Designing a nanobody against (R)-mandelonitrile lyase

This site on (R)-mandelonitrile lyase mixes greasy and charged chemistry. A tryptophan and a leucine sit between two glutamates on one strand, with lysines and an aspartate in nearby loops. A binder has to cover the hydrophobic surface without stripping water from charges it cannot pair.

Target sequence: MWASNGDINASGGLVTFEPGARSAWHTHPYGQYLMVTSGVGLIQEWGKPIREIHPGDVVWCPPDVKHWHGASPATAMTHLAVTGTVDGKNAEWLEKVTDDQYNDR

Starting nanobody: QVQLQESGGGLVQPGGSLRLSCAASGFPISSSAMSWVRQAPGEGREWVSDITSINGATFYADSVKGRFTIARDNVKNTLYLLMDSLKSDDTAVYYCARIPPLDGSEQEDPYVHWGQGTQVTVSS

In silico complex, binder last:
């Protein structure tokens, strides 16, 4: 993991979700790239259907798009996140993703 | 101390309009994401709308999209919900809620402060 610095305005992290686990709905005001390294992930932008994401996939999460991501019900999922970060801020967390929302596939 | 106080509810006929207000104290309203959440009698809480702090992006539940508008006034430190084309299904107690900036990606309950609620009743 790394924090942003004065030359690269992005932080990085490796994140693992257990099967069925997922983030809250959130935005990245400065954008985020995700690169799946293992497992089967799920991602959903508000107003769009849930998509599967697989190892080797690179996903761009544009600024101010409400979304969530997590693991499928059957497998854990690990991804690298490279997130635009200004003054230590890279996300705005919103409400929980409900079980009904998660299972609407 | 953080306080949120909703007002502006009332009895209105179908097709009518209301403007709900949420007066905030103890924090700048621009410093946190804010939400409107409602609860109809005998039902769980239903998320209605969000506004983000950094860029002011707004999001709406499908049931209210196109009819409701969330807005904030940073000078008055007040959050608003403008409700048009009201339907009987919109009858509920409406709450504003604060989602403070946190350090984690997963959270049990992001809403840390709630107002007392304001009743909206839509009936003919």
């Amino acid at each position: 993991m790394w924090a942003s610095n004065g030359d690269i305005n992005a932080s990085g992290g490796l994140v693992t979700f257990e099967p069925g686990a997922r983030s809250a709905w959130h935005t990245h005001p400065y954008g985020q790239y995700l690169m799946v390294t293992s497992g089967v992930g799920l991602i959903q932008e508000w107003g769009k259907p849930i998509r599967e994401i697989h190892p080797g996939d690179v996903v761009w999460c544009p600024p101010d798009v409400k979304h969530w991501h997590g693991a499928s019900p059957a497998t854990a999922m690990t991804h690298l996140a490279v997130t635009g970060t200004v003054d230590g801020k890279n996300a705005e967390w919103l409400e929980k993703v409900t079980d009904d929302q998660y299972n609407d596939r | 101390q953080v306080q949120l106080q909703e007002s502006g509810g009332g009895l209105v006929q179908p097709g009518g309009s209301l403007r709900l207000s949420c007066a905030a104290s103890g924090f700048p309203i621009s410093s946190s994401a804010m939400s409107w959440v409602r609860q109809a009698p005998g039902e769980g809480r239903e998320w209605v709308s969000d506004i983000t702090s950094i860029n002011g992006a707004t999001f709406y539940a499908d049931s209210v999209k196109g009819r409701f508008t969330i807005a904030r006034d940073n000078v008055k430190n007040t959050l608003y919900l403008l409700m048009d084309s009201l339907k009987s299904d919109d009858t509920a107690v409406y709450y504003c809620a604060r989602i403070p900036p946190l350090d984690g990606s997963e959270q049990e309950d992001p809403y840390v402060h709630w107002g007392q609620g304001t009743q909206v009743t839509v009936s003919s």

All structures and outcomes here come from computational prediction, with nothing measured at the bench. Numbering runs sequentially along each chain rather than by an antibody scheme, and every mutation is in the binder.

Round 1 makes S105P, E106D and Q107A in CDR3. Ser105 rests on target Trp93, while Glu106 and Gln107 only graze target Arg22 and Lys96, respectively. The variant scores level with the start and is set aside. Pro105 keeps the Trp93 contact and adds a backbone hydrogen bond to target Ala24, with no evident net benefit.

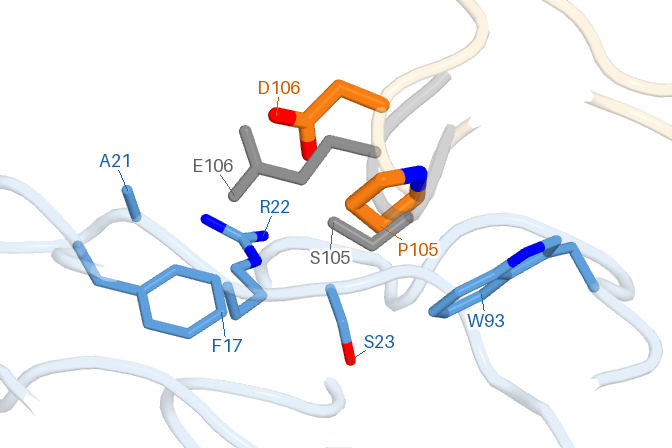
S105P and E106D near target Arg22 and Trp93, with old side chains gray, new ones orange and target residues blue. Each close-up shows one of several predicted models, with close polar atoms joined by dashes; the text counts only contacts that most of the models share.

Round 2 pairs T52N in CDR2 with S105L. Thr52 brushes target Thr27 and Glu92, and Ser105 lies against target Trp93. This is a far poorer predicted binder. It cannot be placed reliably on the target, so contacts cannot show which mutation is responsible.

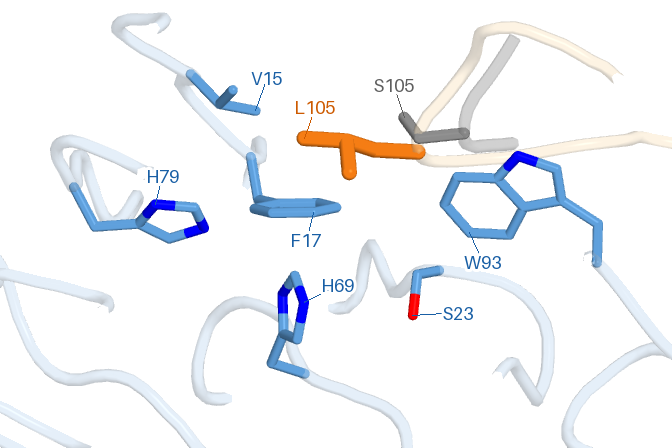
S105L near target Phe17 and Trp93.

Round 3 tries S105N and Q107N, replacing the serine on target Trp93 and the glutamine near target Lys96. The prediction hardly moves, and the start remains the current lead. Asn105 has no stable contact, suggesting that the serine's packing is dispensable.

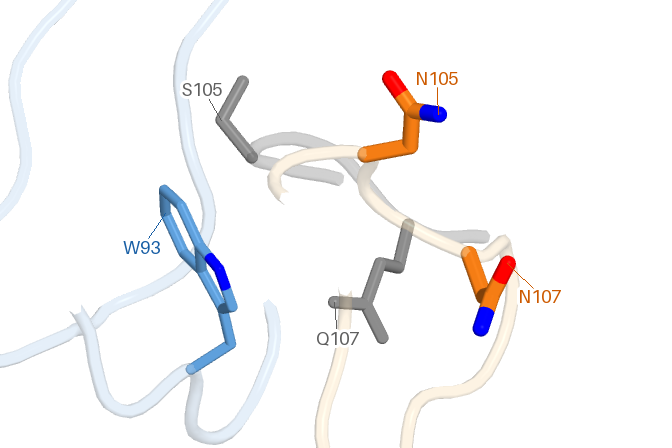
S105N and Q107N with target Trp93.

Round 4 introduces A33P in CDR1 and I54V in CDR2. Ala33 skims target Glu92, Trp93 and Leu94. Ile54 meets target Pro29, Lys89 and Glu92, with a backbone hydrogen bond to that glutamate. The pair scores above the start and becomes the current lead. Pro33 sits on Leu94, Val54 loses only Lys89, and binder Leu102 now reaches Trp93. Better coverage of the hydrophobic patch may explain the gain, though neither mutation is isolated.

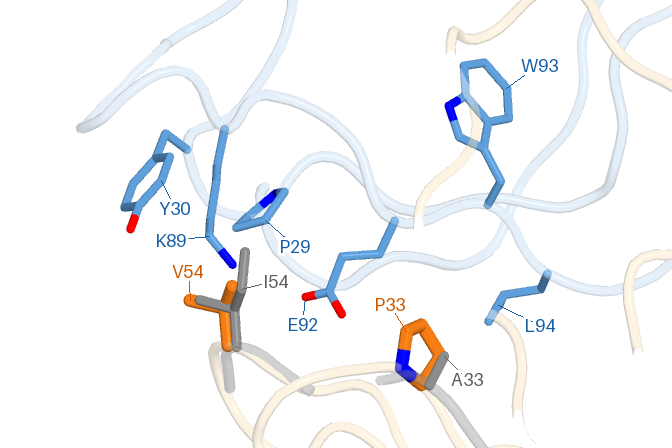
A33P and I54V near target Pro29, Glu92 and Leu94.

Round 5 combines N55R in CDR2 with I99Y and Y111E in CDR3. Asn55 hydrogen-bonds to target Asp64, Ile99 touches target Leu94, and Tyr111 grazes target Glu95. The result is a better predicted binder, and all three carry forward. Arg55 forms a salt bridge with Asp64 and a hydrogen bond to the backbone of target Pro29. Tyr99 spans target Trp93, Leu94 and Glu95, while Glu111 has no lasting contact. Binder Asp109 also pairs with target Lys96, although binder Phe59 leaves Leu94. Charge pairing and the broad aromatic ring plausibly both help.

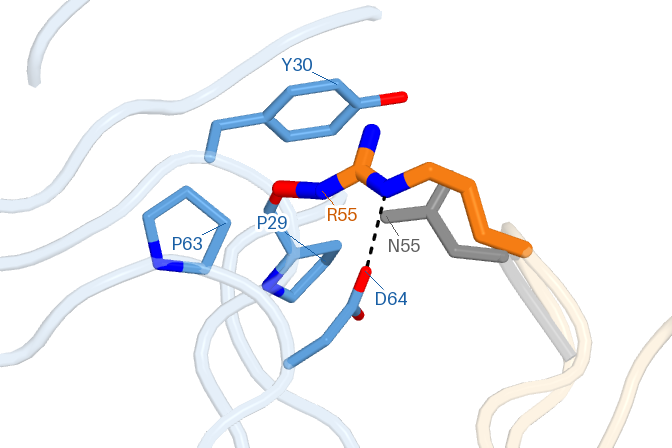
N55R beside target Pro29 and Asp64.

Round 6 makes P33M and R55D. Pro33 now lies on target Glu92 and Leu94, and Arg55 engages target Pro29 and Asp64. The variant falls far below the current lead, with no dependable binding geometry. Aspartate probably repels Asp64, and methionine may crowd the strand.

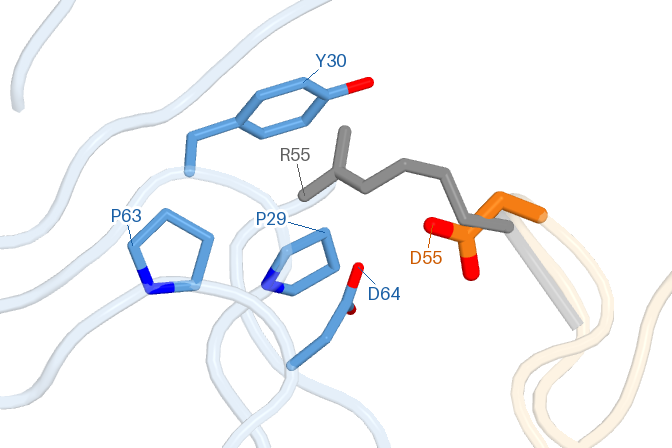
R55D beside target Pro29 and Asp64.

Round 7 tests P33A and Q107A. Pro33 covers target Glu92 and Leu94, while Gln107, in this lead, touches target Phe17 and hydrogen-bonds to the backbone of target Thr16. The two designs roughly tie, so the lead stays. Ala33 makes only glancing contacts, Ala107 makes no steady ones, and the salt bridge to target Lys96 disappears. These interactions seem expendable, unless a new contact between binder Phe59 and target Trp46 compensates.

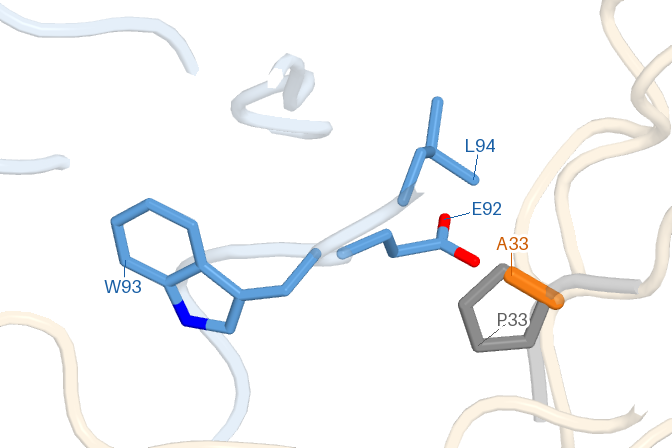
P33A by target Glu92, Trp93 and Leu94.

Round 8 brings P33R and D109S, changing the proline on target Glu92 and Leu94 and the aspartate paired with target Lys96. Predicted binding is much poorer, and no reliable complex emerges. Since round 7 loses the same salt bridge harmlessly, arginine's bulk is the likelier cause.

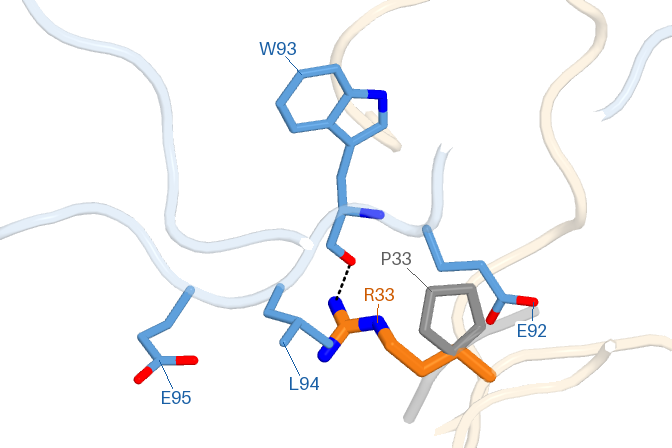
P33R by target Glu92, Leu94 and Glu95.

Round 9 makes S53A and A57V in CDR2. Ser53 hydrogen-bonds to target Glu92 through both backbone and side chain, and Ala57 touches target Asp64. This design scores above the current lead and replaces it. Ala53 keeps only the backbone bond, and Val57 still meets Asp64. The hydroxyl appears unnecessary and valine may fill space better, but the contacts do not clearly explain the gain.

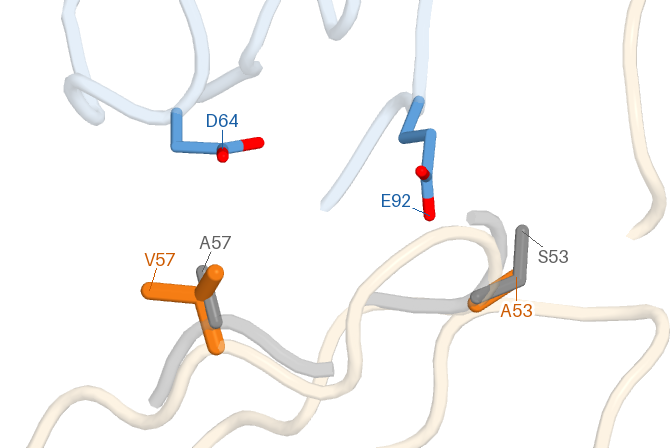
S53A and A57V with target Asp64 and Glu92.

Round 10 puts L102F and D103L into CDR3. Leu102 leans on target Trp93, and Asp103 skirts target Gly88 and Asn90. Predicted binding is essentially unchanged, and neither is kept. Phe102 moves to target Lys89 while Leu103 makes a backbone hydrogen bond to Trp93, which looks like an even trade.

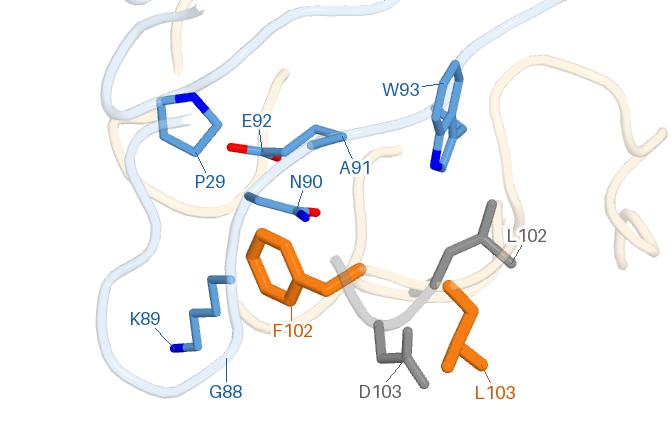
L102F and D103L near target Lys89 and Trp93.

Round 11 tries L102R and Q107G. Both old residues contact target Trp93, and Gln107 also meets target Phe17. The variant scores alongside the current lead, which stands. Arg102 still lies on Trp93, and Gly107 scarcely reaches Phe17. Arginine's long side chain can presumably stand in for leucine against the ring.

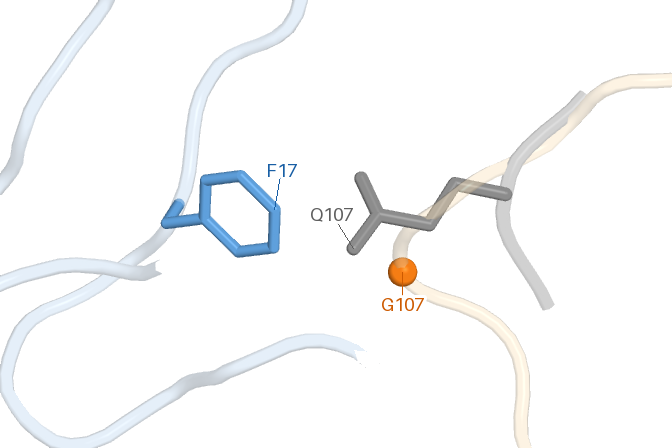
Q107G near target Phe17, with the old binder overlaid on the new pose.

Round 12 combines P33W, D50L and Y99M. Pro33 contacts target Glu92 and Leu94, and Tyr99 covers target Trp93 through Glu95. Asp50, in CDR2, touches Leu94 and forms a salt bridge with target Lys66, though it sits near the like-charged Glu95. The trio scores far below the current lead and has no trustworthy placement. Crowding by tryptophan, the lost charge pair and the missing tyrosine ring could each contribute.

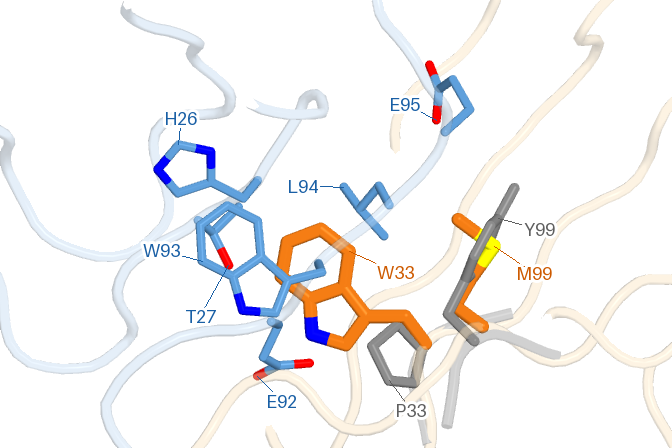
P33W and Y99M near target Trp93 and Leu94, with the variant overlaid on the earlier pose.

Round 13 makes A53G and V54P. Both old residues form backbone hydrogen bonds to target Glu92, and Val54 also nestles against target Pro29. This is a poorer predicted binder. Gly53 keeps its bond, but Pro54 loses both bond and packing, probably in part because proline has no amide hydrogen to donate.

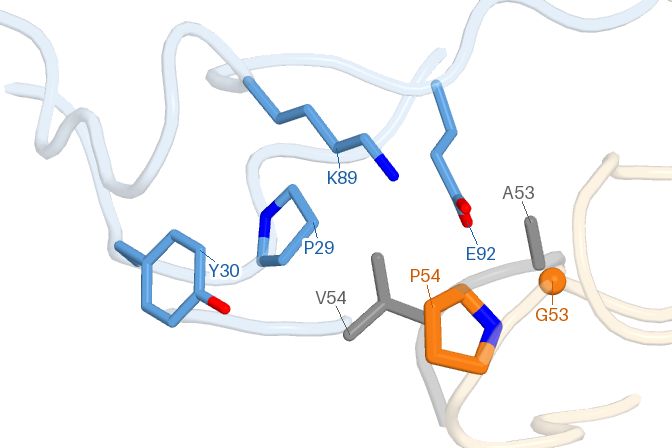
A53G and V54P near target Pro29 and Glu92.

Round 14 pairs P33W with G104D. Pro33 rests on target Glu92 and Leu94, and Gly104 in CDR3 makes a backbone hydrogen bond to target Asn90. The variant lands far below the current lead, with its placement uncertain. Every large residue tried at position 33 accompanies such a drop, suggesting limited room, although losing glycine's flexibility could also matter.

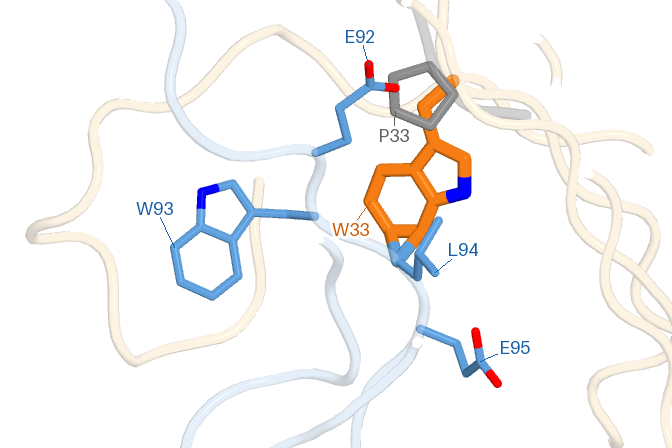
P33W by target Glu92, Trp93 and Leu94.

Round 15 tests T52F and G104I. Thr52 lightly touches target Thr27 and Glu92, and Gly104 bonds to target Asn90. The design scores below the current lead. Phe52 reaches target His26, Thr27, Lys66, Glu92 and Leu94, and Ile104 meets target Lys96. However, the binder shifts, pulling its Phe59 off Thr27 and its Tyr99 off target Trp93. The added bulk seems to disrupt the existing fit.

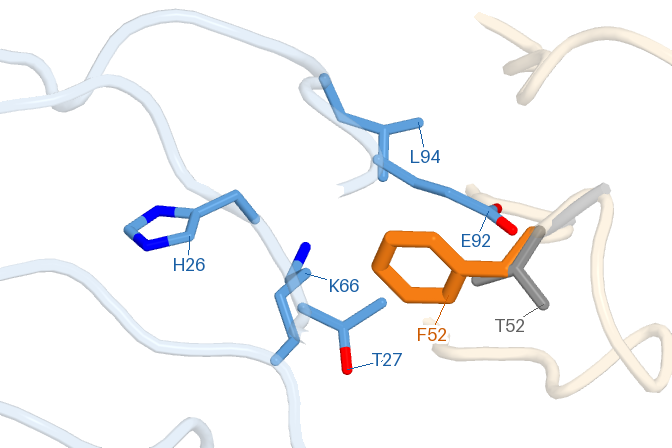
T52F among target Thr27, Lys66 and Leu94.

Round 16 makes V54I and P100V. Val54 contacts target Pro29 and Glu92, while Pro100 in CDR3 has no consistent partner. The variant is a better predicted binder, and both mutations are kept. Ile54 retains the backbone bond to Glu92 and regains target Lys89, and binder Gln107 again hydrogen-bonds to target Thr16. Val100 makes no steady contact, so the gain may reflect isoleucine's reach, an altered loop shape or both.

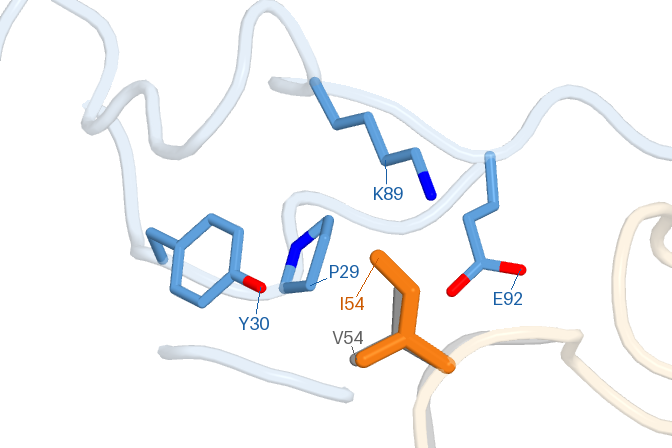
V54I near target Pro29, Lys89 and Glu92.

The best design overall carries A33P, S53A, N55R, A57V, I99Y, P100V and Y111E. It scores far above the start and has a confidently modelled interface.

Final sequence: QVQLQESGGGLVQPGGSLRLSCAASGFPISSSPMSWVRQAPGEGREWVSDITAIRGVTFYADSVKGRFTIARDNVKNTLYLLMDSLKSDDTAVYYCARYVPLDGSEQEDPEVHWGQGTQVTVSS

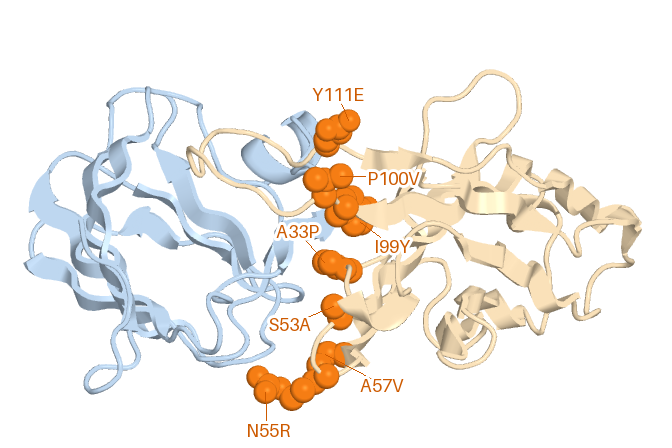
The final complex, with the target pale blue, the binder pale orange and side chains that differ from the start as orange spheres.

The predictions favor covering target Trp93 and Leu94 with an aromatic residue at binder position 99 and a compact one, proline or alanine, at 33. In CDR2 they favor backbone hydrogen bonds from positions 53 and 54 to target Glu92, a branched hydrophobic residue at 54, and complementary charges: Arg55 for target Asp64 and Asp50 for target Lys66. Binder Trp47 and Phe59 add aromatic packing but are never varied, while positions 102, 105 and 107 tolerate several substitutions.

Because the mutations come in groups, these individual preferences remain inferences. Within that limit, the predictions argue against bulk at binder position 33, replacing Thr52 or Gly104, proline at 54 and an acid at 55.